The target was a plasmid maintenance system killer protein from Robiginitomaculaceae: MKIESIKSKPLKLLILKDDDRLLPQAHRKKIRRIIRALMSMRTIQDFLDIPKGRPHRLKGARSNTYAITVYANWRITFVYHEDDHSIHILDFEDYH

The starting design was a minibinder of 64 residues: QSYKEDLANFLRFLRLAAGEIIEELKSGSEESREDGLAIAKFYYKLFLKLLKGVEEEEERERSQ

Modelled complex:
């Protein structure tokens, strides 16, 4: 899938500059793995098939948003556009 | 977006992931080894989907 926009500054530095300094050190490898998987995929069903992190679609007001857990309450999230299989508003967020 | 382009992109990122999958599979930790297998199976399934898509694209091109 193509990443068209990135909200998270830590993820932006990672993806655009290969710079993981703003990411939590203990989880940098896992975050890189998730980002590589996202870039390797064709469709949202491929994302939902990831074996770890409970990948899922959010409910309610954020129903166009998909999430995968990295650690604790921290998640990678994005808005998926079905028409071109693109990822928008890629974020790394703490969810309660 | 063509399946050939998606397959090329997949292979580019699989190359980067392979080292980490190997490390997980070589671990003495049963949990780490199970994680490595699960990730390897995920990439295997995705690879097969992309290969099938390329074959279907080639068949359509040949029919024209």
């Amino acid at each position: 899938m193509k990443i068209e926009s990135i909200k998270s500054k830590p993820l932006k530095l990672l993806i655009l500059k290969d710079d993981d300094r703003l990411l939590p050190q203990a989880h940098r490898k896992k975050i890189r793995r998730i980002i590589r998987a996202l870039m390797s995929m064709r469709t949202i069903q491929d994302f939902l098939d990831i074996p770890k992190g409970r990948p899922h679609r959010l409910k309610g007001a954020r129903s166009n948003t998909y999430a995968i857990t990295v650690y604790a309450n921290w998640r990678i999230t994005f808005v998926y556009h079905e028409d071109d299989h693109s990822i928008h508003i890629l974020d790394f967020e703490d969810y309660h | 977006q063509s399946y050939k382009e998606d397959l090329a992109n997949f292979l580019r990122f699989l190359r980067l992931a392979a080292g980490e999958i190997i490390e997980e599979l070589k671990s003495g930790s049963e949990e780490s080894r199970e994680d490595g297998l699960a990730i390897a199976k995920f990439y295997y399934k995705l690879f097969l989907k992309l290969l099938k898509g390329v074959e279907e694209e080639e068949e359509r091109e040949r029919s024209q």

The site on the target combined a basic stretch of helix (Lys29, Arg33 and Arg36), a largely nonpolar patch (Ala37, Met41, Ile50 and Pro51) and an acidic pair (Asp46 and Asp49), with Arg42 and Lys52 on nearby loops. The binder met it with two helices. The first ran from the target's Arg42 along the basic stretch, and the second crossed from Lys52 over the nonpolar patch to the acidic pair.

All structures and changes in binding described here were computed, not measured. Each edit was made to the best design so far, called the working design.

## Design 1: Glu20Thr

Glu20, on the binder's first helix, formed salt bridges with the target's Arg33 and Arg36 and lay against Lys29. Replacing it with threonine was predicted to weaken binding greatly, and the edit was dropped.

No reliable bound arrangement emerged. Threonine is short and neutral, so it probably could not stand in for a carboxylate that paired with both arginines.

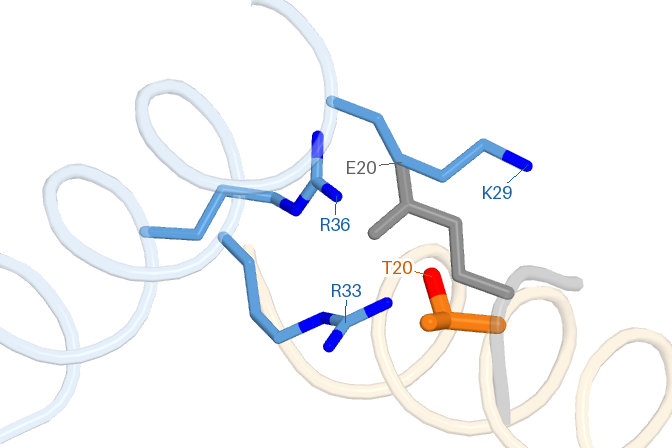
Glu20Thr laid onto the earlier design's pose, with the old side chain in gray, the new one in orange and target Lys29, Arg33 and Arg36 in blue. Throughout, dashed lines are the polar contacts of just the one model drawn; the text goes by what most predictions agree on, which may be fewer bonds.

## Design 2: Ala17Val

Valine replaced Ala17, a first-helix residue that only grazed the target's Arg36. Predicted binding was essentially unchanged, and alanine stayed.

The valine brushed target Arg33 instead. Elsewhere the binder gained contacts with the target's Arg42 and lost others with Met39, Met41 and Asp49. The added methyl groups apparently found little surface to cover.

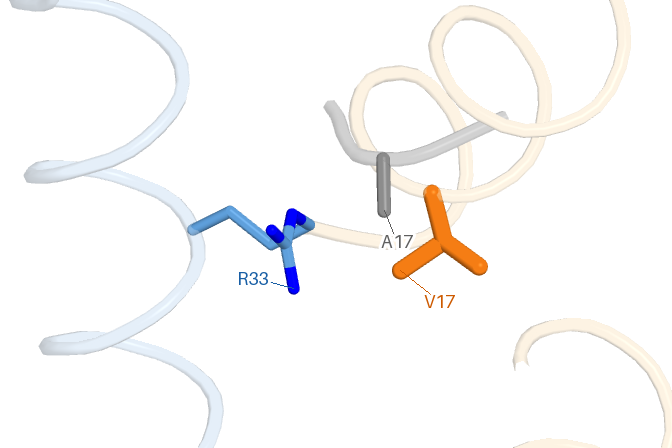
Ala17Val beside target Arg33, with the old binder laid onto the new pose.

## Design 3: Phe42Glu

Phe42, on the binder's second helix, rested against the target's Met41, Asp49, Ile50 and Pro51. With glutamate there, the design was predicted to bind far more weakly and was set aside.

The binder could not be placed on the target with confidence. The edit probably did two kinds of harm, removing a ring from a nonpolar surface and bringing a negative charge toward the target's acidic pair.

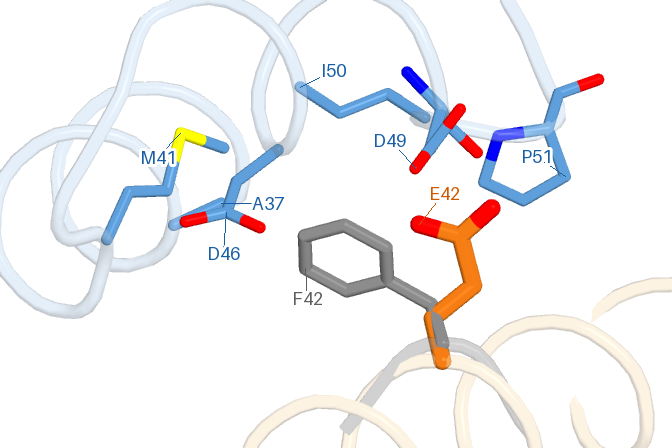
Phe42Glu laid onto the earlier design's pose, among target Ala37, Met41, Asp46, Asp49, Ile50 and Pro51.

## Design 4: Ile39Trp

Ile39, on the second helix, leaned on the target's Arg33 alone. Tryptophan in its place was predicted to strengthen binding greatly, and this became the working design.

The indole kept the contact with target Arg33 and also reached Ala37, Ile50, Pro51 and Lys52, although binder Phe42 lost touch with target Met41. The gain probably came from a broad, flat ring spanning the distance between the target's helix and its loop, burying nonpolar surface on both.

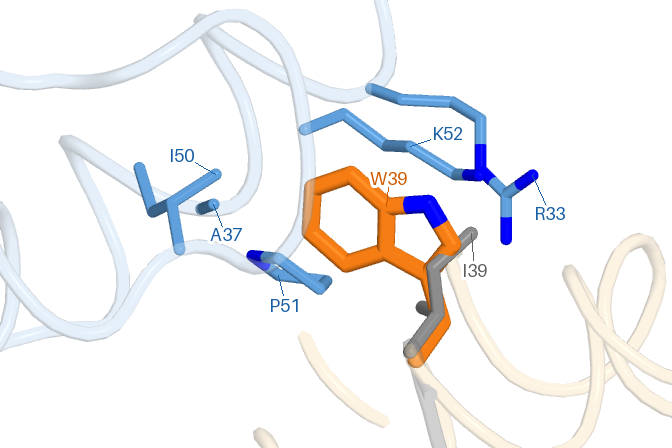
Ile39Trp with target Arg33, Ala37, Ile50, Pro51 and Lys52.

## Design 5: Phe13Arg

On the first helix, Phe13 lay across the target's Arg36, Met39 and Ser40. Changing it to arginine made little difference to predicted binding, so the edit was not kept.

Arginine covered the same residues and formed a hydrogen bond to the backbone of target Met39. Binder Asn9 lost its own bond to that backbone, and binder Asp6 no longer packed against target Arg42. Gains and losses may have cancelled.

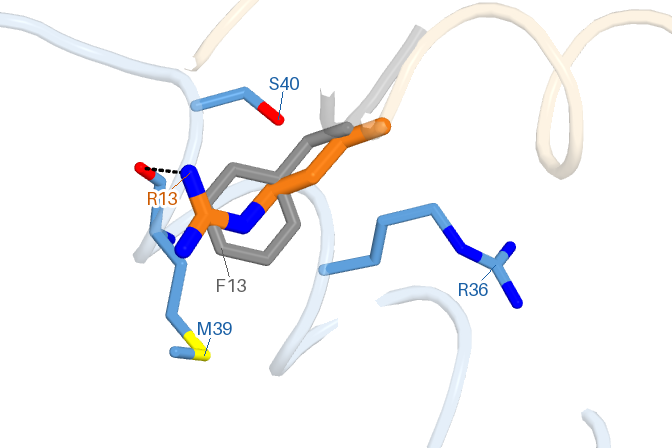
Phe13Arg with target Arg36, Met39 and Ser40.

## Design 6: Trp39Thr

Threonine replaced the binder's Trp39, which touched the target's Arg33, Ala37, Ile50, Pro51 and Lys52. The design was predicted to bind much more weakly, and tryptophan was retained.

Threonine only skimmed target Pro51 and Lys52. The binder shifted, its Phe13 moving from the target's Met39 and Ser40 to Arg33 and Ala37. A small polar side chain seemed unable to fill the space the indole had occupied.

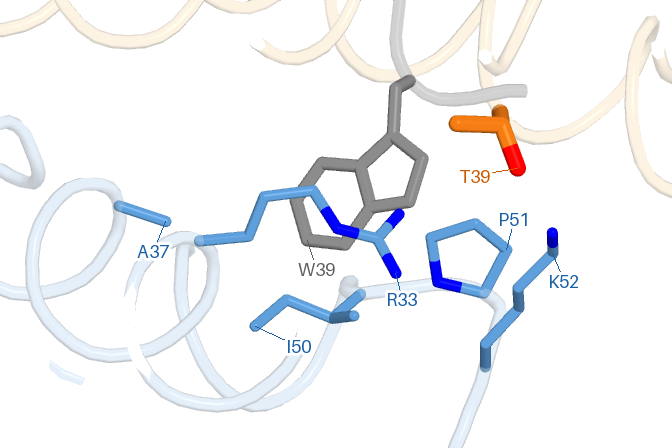
Trp39Thr with target Arg33, Ala37, Ile50, Pro51 and Lys52.

## Design 7: Leu46Glu

Leu46, on the second helix, sat against the target's Met41 and Asp46. Glutamate here was predicted to weaken binding and was not carried forward.

The new side chain still touched target Asp46 but no longer Met41, and binder Leu50 lost contact with target Arg42. The carboxylate lay close to the target's Asp46 and Asp49, making repulsion between like charges a likely cause.

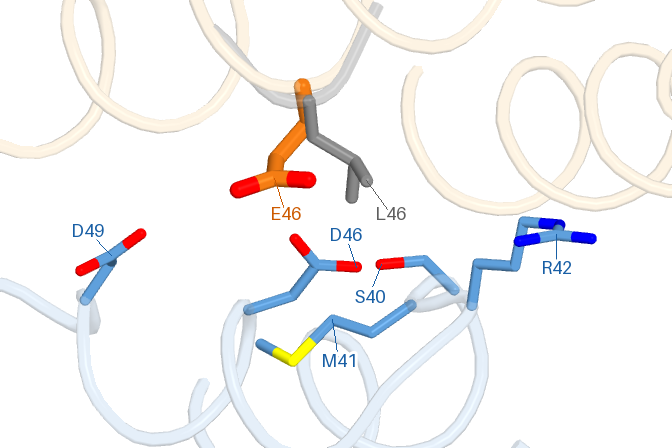
Leu46Glu with target Ser40, Met41, Arg42, Asp46 and Asp49.

## Design 8: Phe13Val

The binder's Phe13, in contact with the target's Arg36, Met39 and Ser40, was reduced to valine. Binding was predicted to stay about the same, and the working design stood.

Valine still reached target Arg36 and Ser40, though not Met39, and binder Leu46 picked up a contact with that serine. Since arginine had also been tolerated, position 13 appeared not to need an aromatic ring.

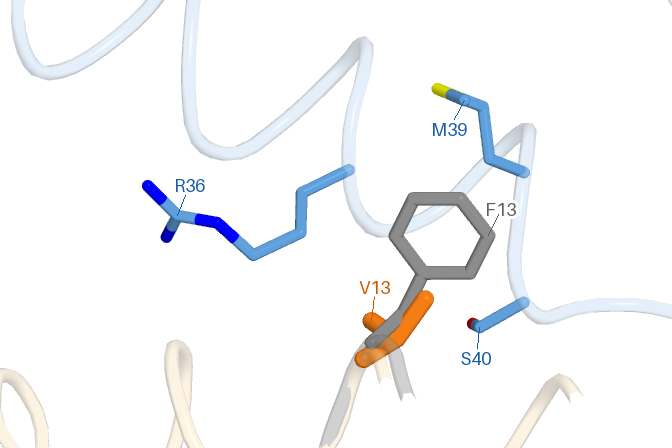
Phe13Val with target Arg36, Met39 and Ser40.

## Design 9: Leu16His

Histidine took the place of Leu16, which lay on the first helix against the target's Arg36. No appreciable change in binding was predicted, and leucine was kept.

Histidine made the same contact. Resting against a long, flexible arginine may have demanded little beyond a side chain of about this size.

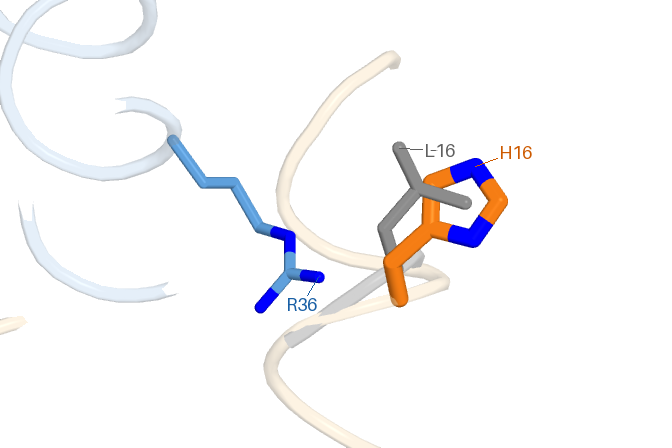
Leu16His beside target Arg36.

## Design 10: Phe42Asn

In the working design, binder Phe42 covered the target's Ala37, Asp49, Ile50 and Pro51. An edit to asparagine was predicted to weaken binding sharply and was discarded.

Asparagine formed a hydrogen bond to the backbone of target Asp49 but packed only against Pro51. Binder Trp39 also lost target Ala37, and binder Leu46 lost target Asp46. The new bond apparently could not repay the lost packing. As a neutral side chain had now fared badly too, the position seemed to need nonpolar bulk.

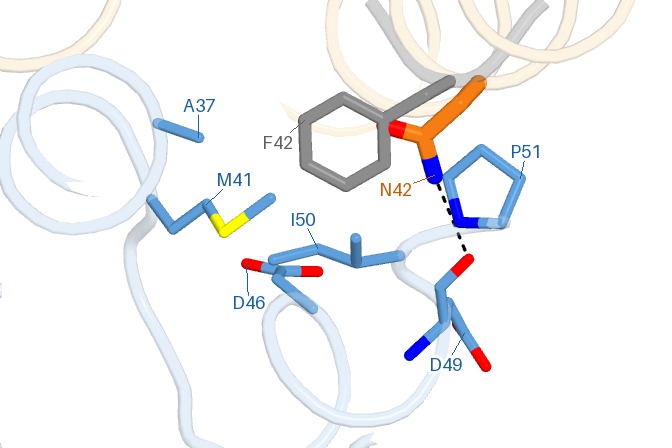
Phe42Asn with target Ala37, Met41, Asp46, Asp49, Ile50 and Pro51.

## Design 11: Trp39Val

The binder's Trp39, stretching from the target's Arg33 and Ala37 to Ile50, Pro51 and Lys52, was changed to valine. This design was predicted to bind far more weakly, so tryptophan remained.

Valine touched only target Pro51 and Lys52. That lysine traded its salt bridge with binder Asp35 for one with binder Glu24, and binder Lys49 lost its bridge to target Asp49. Nonpolar character was probably insufficient without the reach to touch the target's helix as well.

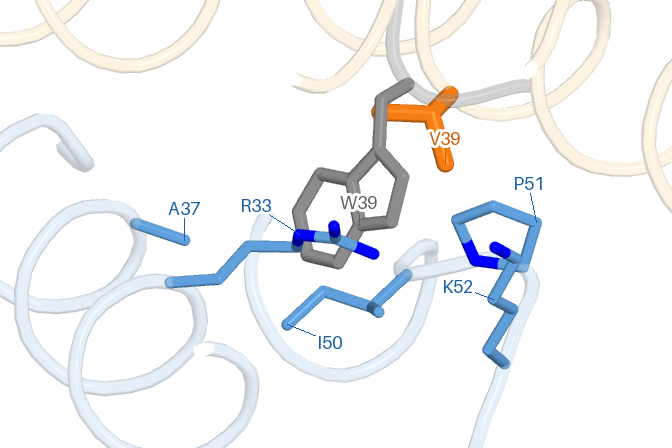
Trp39Val with target Arg33, Ala37, Ile50, Pro51 and Lys52.

## Design 12: Tyr43Phe

Tyr43, on the second helix, made only glancing contact with the target's Arg33, Arg36, Ala37 and Ser40. Removing its hydroxyl to give phenylalanine was predicted to weaken binding, and the edit was dropped.

Phenylalanine had no consistent contact with the target. Binder Phe13 slid from the target's Met39 and Ser40 to Arg33 and Ala37, and binder Asn9 lost its hydrogen bond. The hydroxyl may have helped keep neighboring side chains in place, though its own light contacts did not explain the loss.

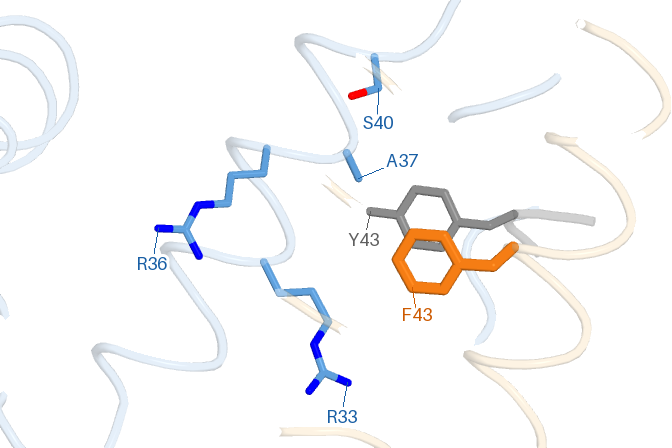
Tyr43Phe with target Arg33, Arg36, Ala37 and Ser40.

## Design 13: Phe10Val

Valine replaced Phe10, a first-helix residue that just reached the target's Ser40. The edit was predicted to weaken binding greatly and was not kept.

Valine made no lasting contact with the target. Nearby, binder Gln1 lost its backbone hydrogen bond to target Arg42, binder Asp6 its packing on that arginine, and binder Asn9 its bond to target Met39. The ring may have braced this end of the binder from within, a role that interface contacts alone could not confirm.

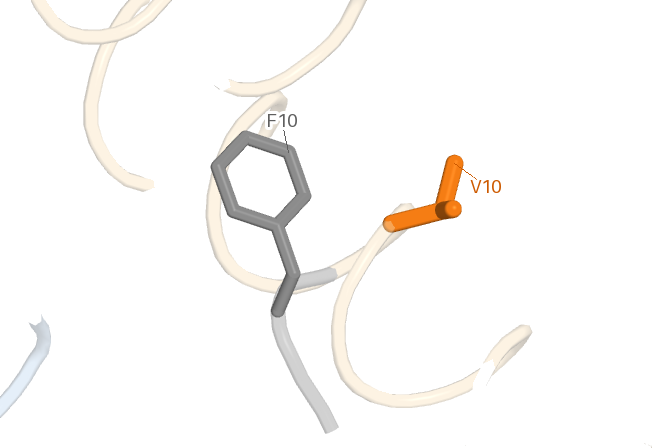
Phe10Val with the old binder laid onto the new pose and no target residue near enough to be drawn.

## Design 14: Trp39Pro

Proline was substituted for binder Trp39, which lay against the target's Arg33, Ala37, Ile50, Pro51 and Lys52. The result was predicted to bind much more weakly, leaving the working design unchanged.

No dependable model of the complex was obtained. Besides lacking the indole's surface, proline has no backbone amide hydrogen and may have distorted the second helix.

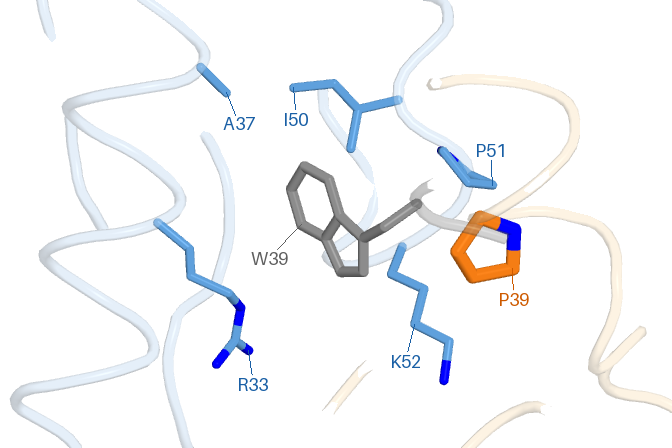
Trp39Pro with target Arg33, Ala37, Ile50, Pro51 and Lys52.

## Design 15: Glu24Asp

Glu24, on the first helix, formed a salt bridge with the target's Arg33. Shortening it to aspartate was predicted to strengthen binding, and the working design became Ile39Trp + Glu24Asp.

Aspartate paired with both Lys29 and Arg33 of the target. Its charge was the same as glutamate's, so the benefit probably lay in placement, with the shorter side chain holding the carboxylate where both basic groups could reach it.

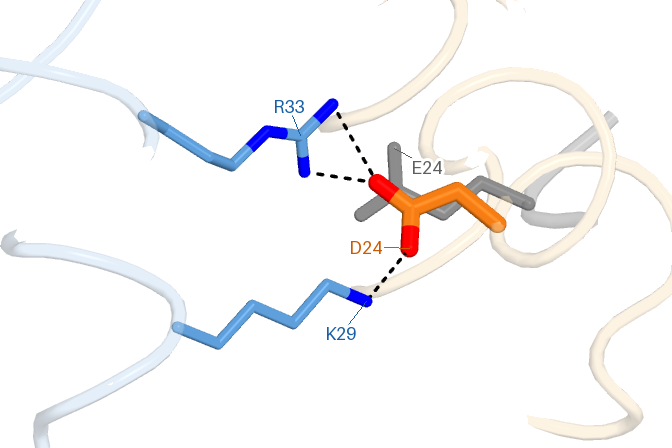
Glu24Asp with target Lys29 and Arg33.

## Design 16: Trp39Met

Binder Trp39 now contacted the target's Arg33, Ala37, Ile50 and Pro51. With methionine in its place, the design was predicted to bind far more weakly and was set aside.

The new side chain reached only target Pro51 and Lys52, while the binder's Asn9, Phe13 and Leu16 each lost contact with part of the target's helix. Methionine is long and nonpolar, but its thin, flexible chain seemed a poor substitute for a broad, rigid ring.

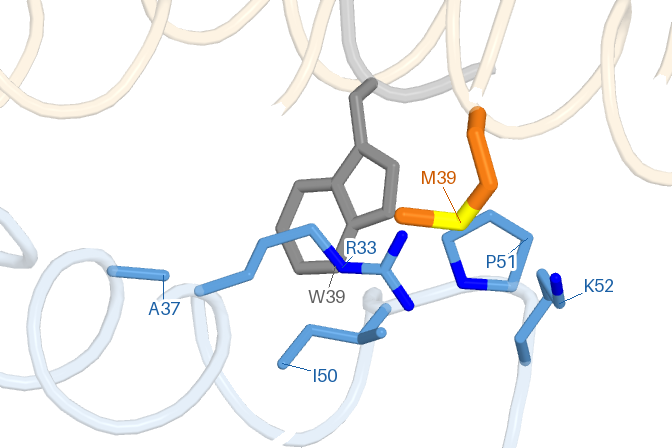
Trp39Met with target Arg33, Ala37, Ile50, Pro51 and Lys52.

## Design 17: Leu46Gln

Binder Leu46, still against the target's Met41 and Asp46, was changed to glutamine. Predicted binding held about level, and leucine stayed.

Like glutamate before it, glutamine kept target Asp46 and gave up Met41, and binder Leu50 again left target Arg42. Similar contacts with a different outcome suggested that glutamate's penalty had come mainly from its charge.

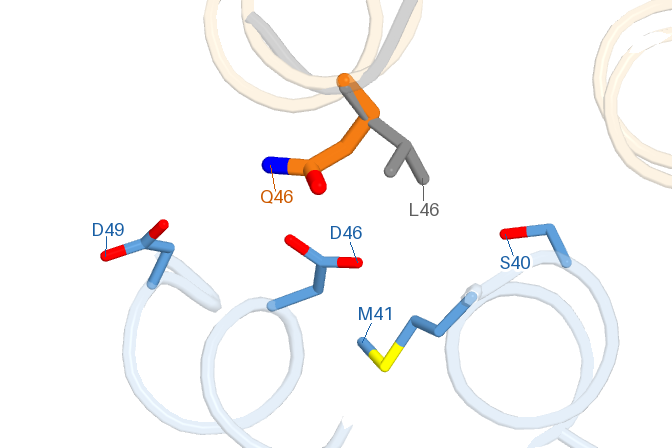
Leu46Gln with target Ser40, Met41, Asp46 and Asp49.

## Design 18: Phe42Trp

Tryptophan replaced binder Phe42, which rested on the target's Ala37, Asp49, Ile50 and Pro51. The design was predicted to bind more tightly and became the working design.

The indole kept those contacts, added the target's Met41 and Asp46, and formed a hydrogen bond to the Asp46 backbone. Binder Lys49 lost its salt bridge to target Asp49. Unlike asparagine, tryptophan supplied a hydrogen bond while extending the packing, which probably accounted for the gain.

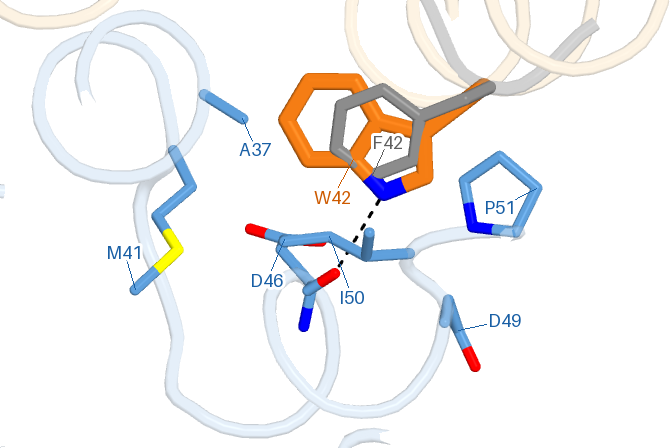
Phe42Trp with target Ala37, Met41, Asp46, Asp49, Ile50 and Pro51.

## What the predictions favored

The best design, Glu24Asp + Ile39Trp + Phe42Trp, had a confidently modelled interface and was predicted to bind far more tightly than the start. Its sequence was: QSYKEDLANFLRFLRLAAGEIIEDLKSGSEESREDGLAWAKWYYKLFLKLLKGVEEEEERERSQ

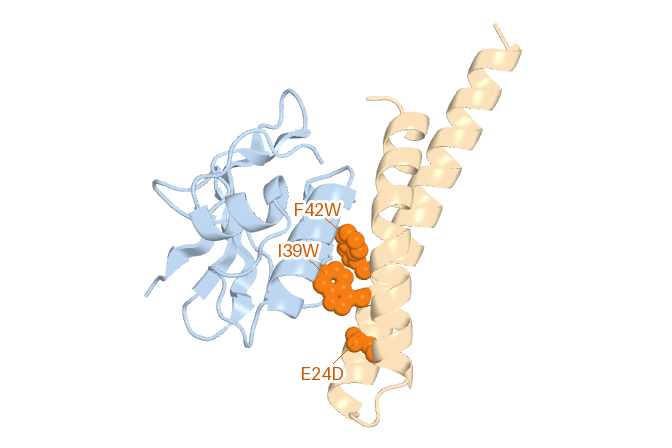
The whole final complex, with the target in pale blue, the binder in pale orange and the side chains that differ from the start as orange spheres.

The predictions favored large aromatic side chains at binder positions 39 and 42, a helical turn apart, over the target's Ala37, Ile50 and Pro51. Tryptophan was the best residue tried at both. Smaller side chains at 39, whether polar or nonpolar, fell far short of it, as did glutamate and asparagine at 42.

Opposite the target's Lys29, Arg33 and Arg36, the predictions favored carboxylates placed to share basic partners, with glutamate at binder position 20 and aspartate at 24. They disfavored negative charge near the target's Asp46 and Asp49, where binder position 46 accepted neutral leucine or glutamine.

Binder positions 13, 16 and 17 tolerated the changes tried, but sparse contact did not always mark a residue as dispensable. The binder's Phe10 and Tyr43 hardly met the target, yet the predictions favored keeping both, the first for its ring and the second for its hydroxyl.